Mutations in a minibinder against ribosomal silencing factor RsfS

The target is ribosomal silencing factor RsfS from Alphaproteobacteria.

Target sequence: MIPPSSTLADRVYAFLDENKALDIVKIDLEGKSAFADAMIVANGTSGRFVKNLADKLKEFFHKNGYTDIHIEGTTTCDWVLVDGHDVIVHLFRPEIRELYNLEKMWSADFKHVSEA

Starting binder, 75 residues: EEEEEEEKRERILELAQVIYLEKEYVLKSYRAKVSGDDDDDDDDAAEDVRQLRRKLISLMHQKMKAIFQIFRALQ

Modelled complex:
Amino acid sequence: MIPPSSTLADRVYAFLDENKALDIVKIDLEGKSAFADAMIVANGTSGRFVKNLADKLKEFFHKNGYTDIHIEGTTTCDWVLVDGHDVIVHLFRPEIRELYNLEKMWSADFKHVSEA
Amino acid sequence: EEEEEEEKRERILELAQVIYLEKEYVLKSYRAKVSGDDDDDDDDAAEDVRQLRRKLISLMHQKMKAIFQIFRALQ
């Protein structure tokens, strides 16, 4: 059974929460971005934690029937991107997330457009 | 002092927005180009879009990380 893309984002959110990711934010991108239907941003407590979480997330996508899952940024693990096709996940160390402030950039703009 | 830190964060956000919007534009334009009636069933065109998307995501990630490194170097 292959869930809809919005359901996949919810399952990814739950997966990250179960695996102790912190400050998880889901941003709805449907109709706004050419790259994905949702973006999820979360923190890990260390580079090793972030790398392990990304690897587990790749396996989670495979269990949901998605192949060709791509992971970027595992050399330093300051910011790791997991490309799950309809859902893109960004995993940060905390100080890096505050610096980039990606959720402010997309969340504020998409909230105004989506809800107005 | 705090004003200077806020201005640096605003610059980071501006650069990130420019990178994101540029990559969005490239992908949207290419998708629109290849999604004409004749191209809808073309397996090569669909694969090309997937490869462009992956490349743009990788470039966006790398460029934003480069911006972060520049910001840290200015500290």

All structures and binding outcomes described here are computed, and none has been measured.

1. For binding to the target, Arg9→Gln + Gln69→Glu is predicted to be inconsequential relative to the reference, initially the starting binder. In the binder's first helix, Gln9 hydrogen-bonds to the backbone of target Glu98 and Leu99, where arginine had no steady contact. Position 69, in the second helix, stays unengaged. Losses elsewhere, including binder Phe71 against target Leu99, may offset the gain. The reference stands.

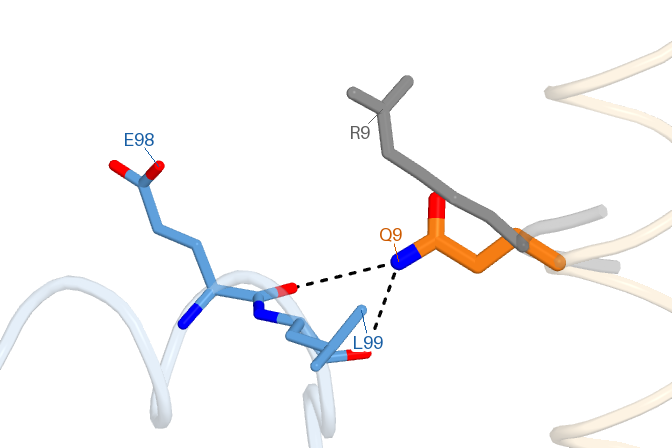
Arg9→Gln near target Glu98 and Leu99, with the old side chain gray, the new one orange and target residues blue. The close-ups each come from a single predicted structure, whose polar contacts are dashed; the text follows the consensus of the predictions, so the two can differ.

2. The binder with Gln17→Trp + Lys23→Val + Leu27→Glu is predicted to underperform the reference by a wide margin. The original first-helix residues rest on target Met105 (Gln17), Phe35 (Lys23 and Leu27) and Ala34 (Leu27). The mutant cannot be placed reliably and is dropped. A carboxylate at 27 may suit this nonpolar patch poorly.

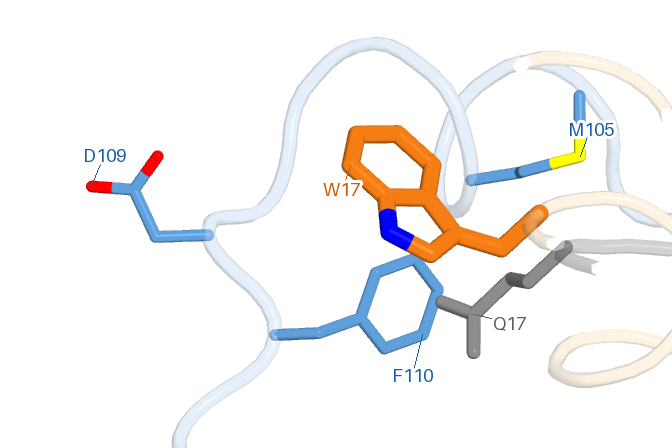
Gln17→Trp with target Met105, Asp109 and Phe110.

3. Introducing Leu13→Asn + Arg54→Lys + Leu56→Val decreases predicted affinity, and the mutant is set aside. In the reference, Leu13 grazes target Asn101 and Met105, Arg54 grazes target Asp68, and Leu56 lies against target Phe35. No dependable complex emerges, so reduced nonpolar coverage is only a possible cause.

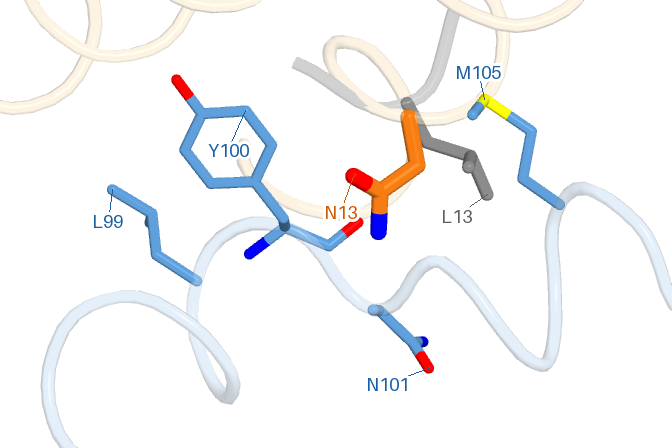
Leu13→Asn with target Leu99, Tyr100, Asn101 and Met105.

4. Leu27→Ile + Ile57→Trp + Phe71→Met renders the binder less potent in the prediction and is not kept. The mutations disturb packing on target Ala34 and Phe35 (Leu27), Phe35, Leu81 and Ile88 (Ile57), and Leu99 (Phe71). Tryptophan may be too bulky for the site at 57, but the mutant's placement is too uncertain to tell.

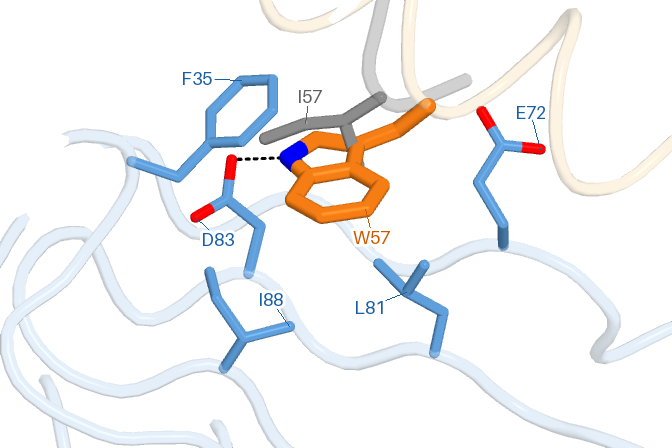
Ile57→Trp with target Phe35, Leu81 and Ile88.

5. The predicted verdict on Ala16→Ile + Phe68→Tyr is essentially unchanged binding. Ile16 reaches target Tyr100 and Met105, whereas alanine only brushes Met105. Tyr68 retains phenylalanine's packing on target Ile96, Leu99 and Tyr100 and adds a backbone hydrogen bond to Tyr100. Binder Arg54 gains salt bridges, but binder Glu24 releases target Ser33 and Phe35, perhaps cancelling the benefit. The reference is retained.

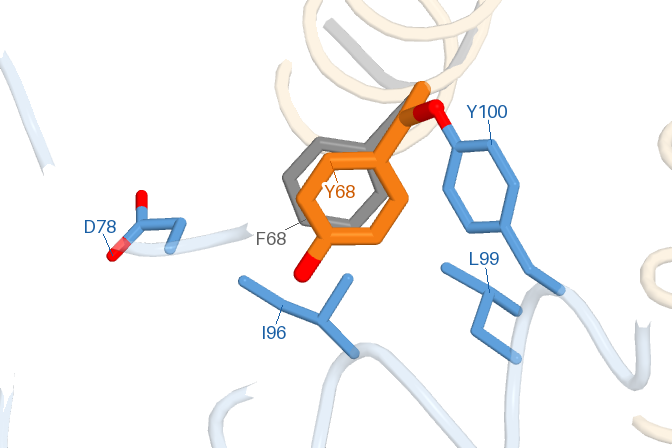
Phe68→Tyr with target Ile96, Leu99 and Tyr100.

6. For binding, Glu10→Asp + His61→Tyr + Gln69→Glu is predicted to be strongly beneficial, and this mutant becomes the reference. Previously unengaged position 10 forms a salt bridge with target Lys104, as does binder Glu6. Tyr61 keeps histidine's contacts with target Glu72, Trp79 and Leu81, and its larger ring also reaches Gly73. Glu69 hydrogen-bonds to target Tyr100 but sits near the like-charged Asp78. Since Glu69 also appears in the neutral mutant 1, the other mutations are likelier contributors.

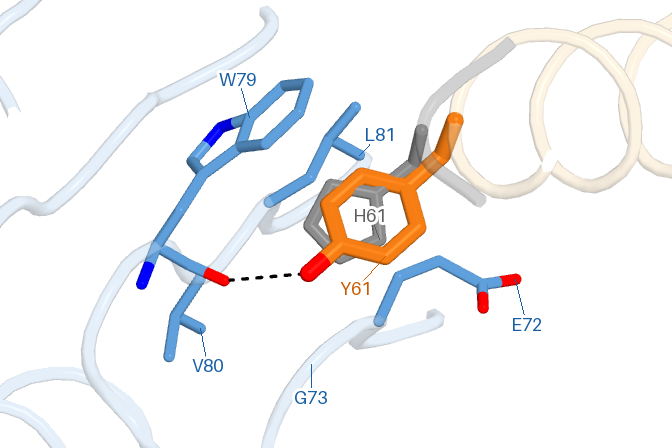
His61→Tyr with target Glu72, Gly73, Trp79 and Leu81.

7. The binder with Ala16→Ile + Lys23→Leu + Asp37→Gln is predicted to outbind the reference and replaces it. Ile16 turns a glancing contact with target Met105 into nonpolar packing. Position 23 still only skims target Phe35, and loop position 37 has no steady partner. Ile16 brings no net gain in mutant 5, so the contacts explain this result incompletely.

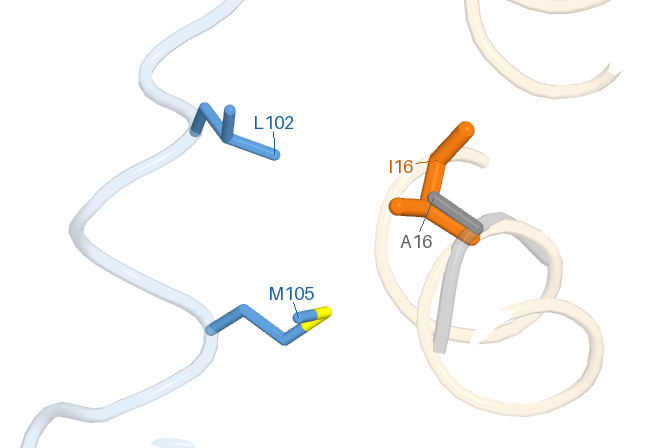
Ala16→Ile with target Leu102 and Met105.

8. Introducing Arg9→Glu + Glu24→Gly greatly decreases predicted affinity, so neither is adopted. In this reference, Arg9 hydrogen-bonds to the backbone of target Leu99 and rests on Asn101, while Glu24 hydrogen-bonds to the backbone of target Ala34 and covers Ala34 and Phe35. Both replacements make only marginal contact. Glycine may also destabilize the helix, and Glu9 may be repelled by target Glu98.

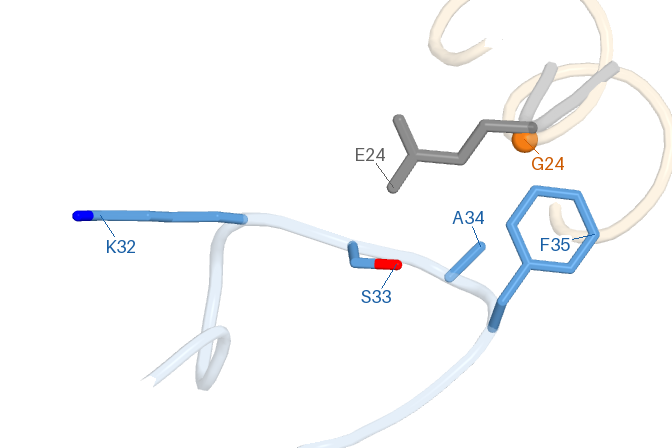
Glu24→Gly with target Ser33, Ala34 and Phe35.

9. Glu6→Lys + Arg9→Gln renders the binder more potent in the prediction, and both are carried forward. Lys6 gives up the salt bridge to target Lys104. Gln9 keeps arginine's contacts and adds hydrogen bonds to target Asn101 and the Glu98 backbone, which suit an amide able to both donate and accept. Binder Gln17 also regains target Phe110. Gln9 gives no net gain in mutant 1, so any benefit may depend on context.

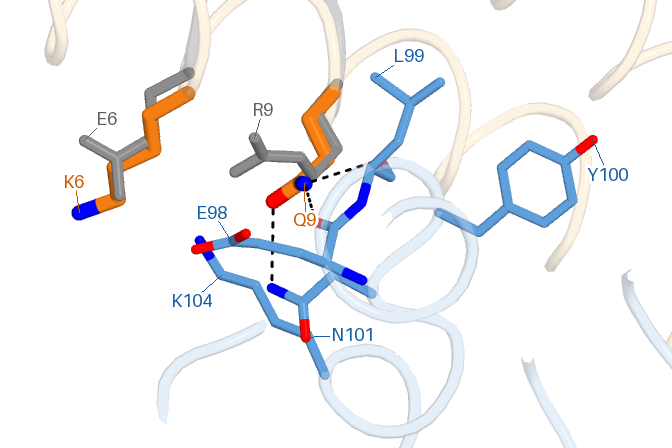
Arg9→Gln and Glu6→Lys with target Glu98, Leu99, Asn101 and Lys104.

10. The predicted verdict on Ile19→Val + Asp39→Pro + Ile57→Val is about the same binding, leaving the reference in place. Positions 19 and 39 have no steady target contact before or after. Val57 preserves isoleucine's packing on target Phe35, Leu81 and Ile88 and also meets Asp83, suggesting that a smaller branched side chain suffices.

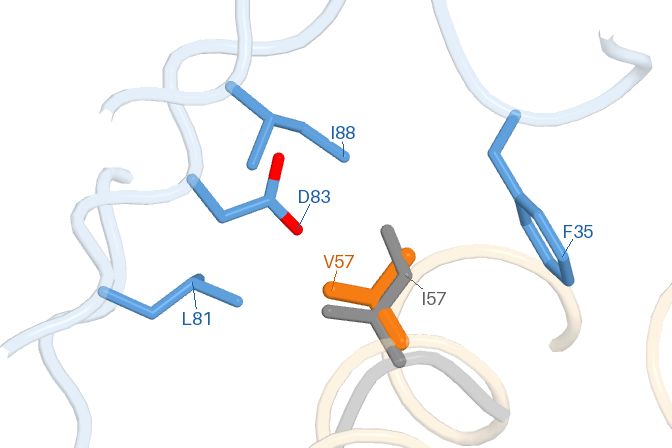
Ile57→Val with target Phe35, Leu81, Asp83 and Ile88.

11. For binding, Tyr20→Val + Arg72→Phe is predicted to be harmful, and it is discarded. Tyr20 hydrogen-bonds to target Ser33 and spans Phe35, Met105 and Trp106, of which valine keeps only Met105. Phe72 lies on target Leu99 and Tyr100 but forfeits arginine's salt bridge to Asp78 and packing on Ile96. Either change could account for the decline.

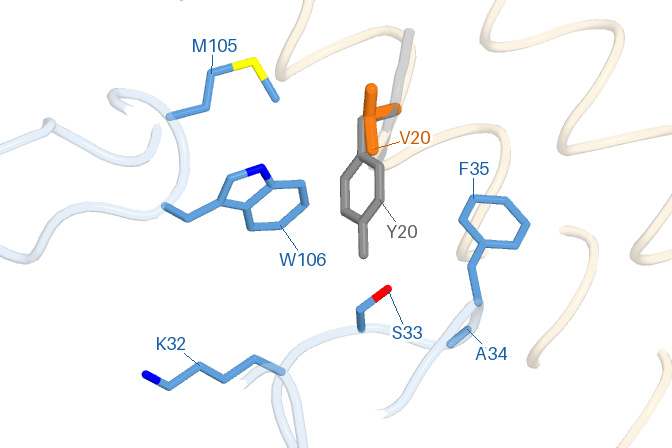
Tyr20→Val with target Ser33, Phe35, Met105 and Trp106.

12. The binder with Glu14→Asp + Gln17→Phe + Arg72→Gln is predicted to underperform the reference, which stays. Asp14 remains on target Val113 and gains hydrogen bonds to its backbone and to His112. Phe17 contacts target Met105 and His112 but loses glutamine's hold on Phe110 and Val113, including a backbone hydrogen bond. Neutral Gln72 keeps target Leu99 but lacks the Asp78 salt bridge. The losses apparently outweigh the gains.

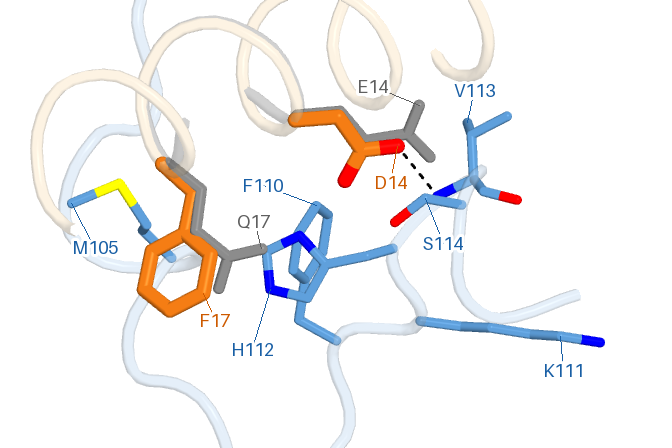
Gln17→Phe and Glu14→Asp with target Met105, Phe110, His112 and Val113.

13. Introducing Ile16→Ala + Ile57→Val + Phe68→Met sharply decreases predicted affinity, and the mutant is rejected. Val57 and Met68 keep their predecessors' partners, and position 16 is marginal on either side of the change, so direct contacts explain little. Binder Gln17 and Val18 do loosen from target Val113. Because mutant 10 tolerates Val57, the reduced bulk at 16 or the lost ring at 68 is more suspect.

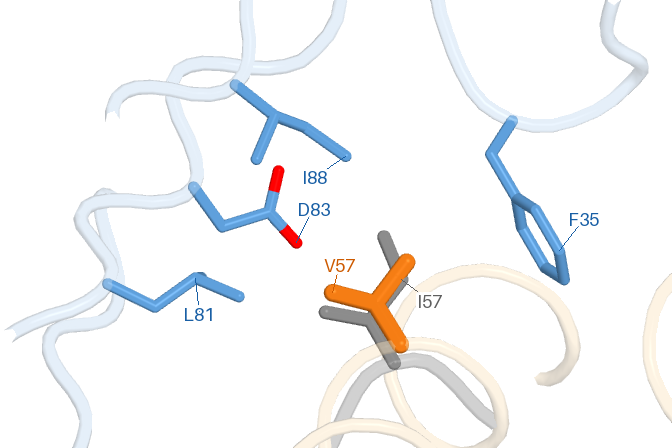
Ile57→Val with target Phe35, Leu81 and Ile88.

14. Ile19→Val + Ser58→Lys + Phe68→Met renders the binder less potent in the prediction and goes no further. Position 19 remains unengaged. Lys58 lies against target Glu72 without serine's hydrogen bond, despite its complementary charge. Met68 keeps target Tyr100 but trades Trp79 and Leu102 for Leu99, and binder Gln9 loses its hydrogen bonds. Together with mutant 13, this suggests that a ring suits position 68 better.

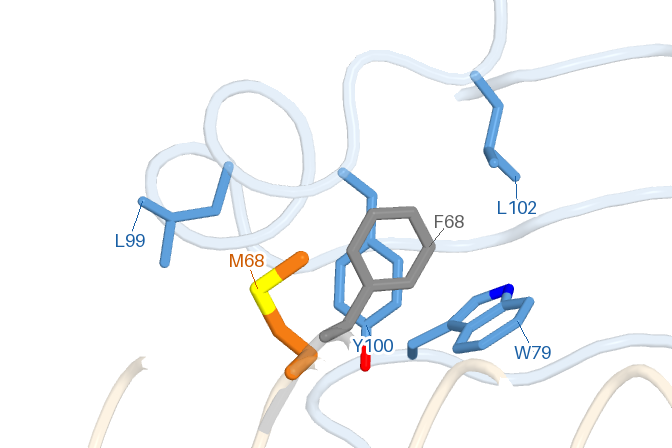
Phe68→Met with target Trp79, Leu99, Tyr100 and Leu102.

15. The predicted verdict on Glu24→Arg + Met60→Ile + Glu69→Arg is greatly reduced binding, so the reference holds. Glu24 and Met60 both rest on target Phe35, Glu24 also engages Ala34, and Glu69 merely brushes target Tyr100. The mutant yields no trustworthy binding mode. Reshaping the residues around Phe35 is a plausible cause, although the charge reversals could also matter.

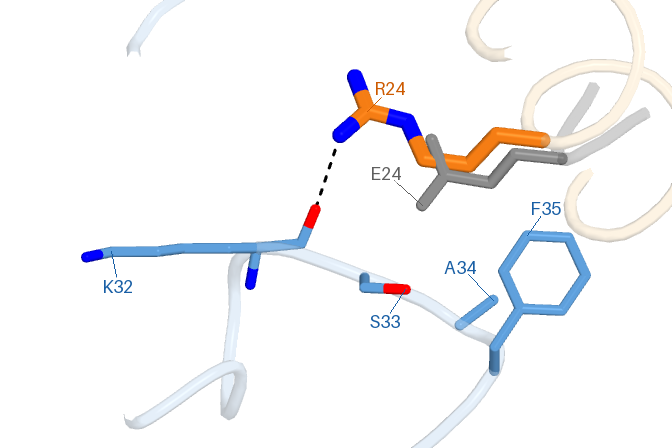
Glu24→Arg with target Lys32, Ser33, Ala34 and Phe35.

16. For binding, Leu21→Gln + Arg53→Gln + Lys65→Gly is predicted to be harmful, and it is not retained. Arg53 forms a salt bridge with target Asp83 and both packs and hydrogen-bonds at Phe35 and His85. The shorter, uncharged glutamine keeps only the Phe35 backbone bond. Gly65 nearly abandons target Trp79, which lysine covers, while position 21 stays peripheral. The second-helix losses probably dominate.

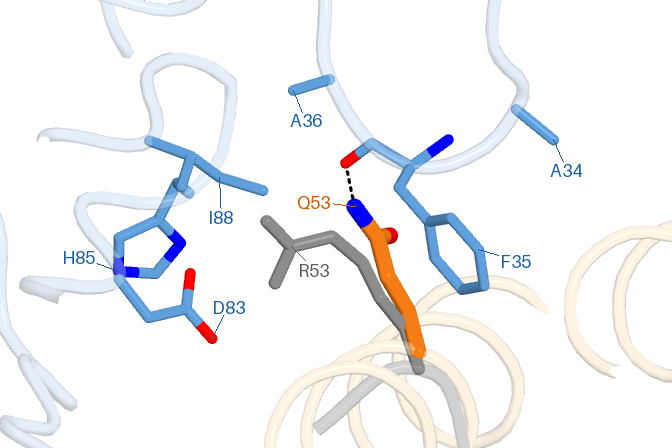
Arg53→Gln with target Phe35, Asp83 and His85.

17. The binder with Gln17→Lys + Tyr20→Leu is predicted to fall far below the reference and is dropped. Lys17 only grazes target Asp109 and Phe110, surrendering glutamine's contacts with Met105 and Val113. Leu20 keeps target Trp106 but loses Ser33, Phe35 and Met105, presumably for lack of tyrosine's reach and hydroxyl. Binder Gln9 and Leu13 also leave target Asn101.

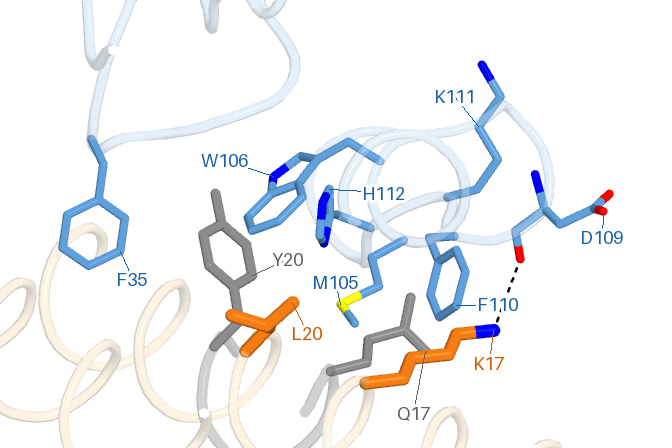
Gln17→Lys and Tyr20→Leu with target Phe35, Met105, Trp106 and Phe110.

18. Introducing Asp10→Glu + Tyr20→Leu + Glu69→Met greatly decreases predicted affinity, and the reference is unchanged. Glu10 keeps its charge yet loses the salt bridge to target Lys104, suggesting that length matters. Leu20 again retains only target Trp106, and Met69 loses a faint contact with target Tyr100. The shared decline of mutants 11, 17 and 18 implicates the loss of Tyr20, although none isolates it.

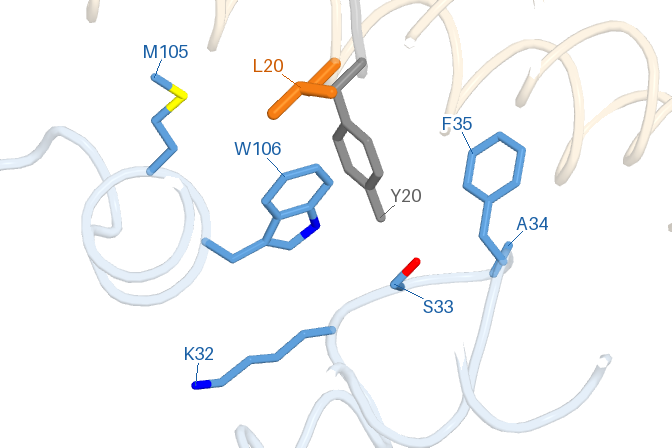
Tyr20→Leu with target Ser33, Phe35, Met105 and Trp106.

The best design overall is mutant 9, which carries Glu6→Lys + Arg9→Gln + Glu10→Asp + Ala16→Ile + Lys23→Leu + Asp37→Gln + His61→Tyr + Gln69→Glu. Its interface is confidently modelled, and it is predicted to bind far better than the starting binder.

Final sequence: EEEEEKEKQDRILELIQVIYLELEYVLKSYRAKVSGQDDDDDDDAAEDVRQLRRKLISLMYQKMKAIFEIFRALQ

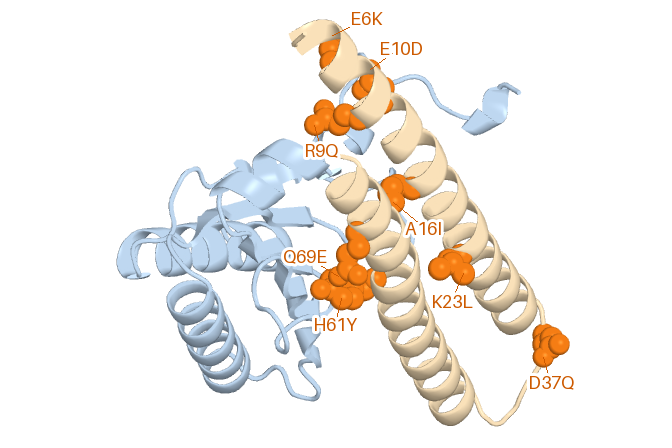
The final complex, with the target pale blue, the binder pale orange and side chains that differ from the start as orange spheres.

The predictions favor a binder that surrounds target Phe35 with Tyr20, Glu24, Leu27, Leu56, Met60 and a branched aliphatic residue at 57. Around target Trp79 and Tyr100, they favor aromatic rings at binder positions 61 and 68, and beside target Met105, isoleucine at 16. The preferred polar anchors are binder Gln9 against target Glu98, Leu99 and Asn101, Asp10 against target Lys104, Gln17 against the target Val113 backbone, and Arg53 and Arg72 against target Asp83 and Asp78, respectively.

Because mutations are tested in groups, individual assignments remain inferences. With that caveat, the predictions disfavor aliphatic replacements for Tyr20, bulky or charged replacements for Gln17, tryptophan at 57, methionine at 68, glycine at contacting helix positions, and removal of the arginines that pair with the target's aspartates.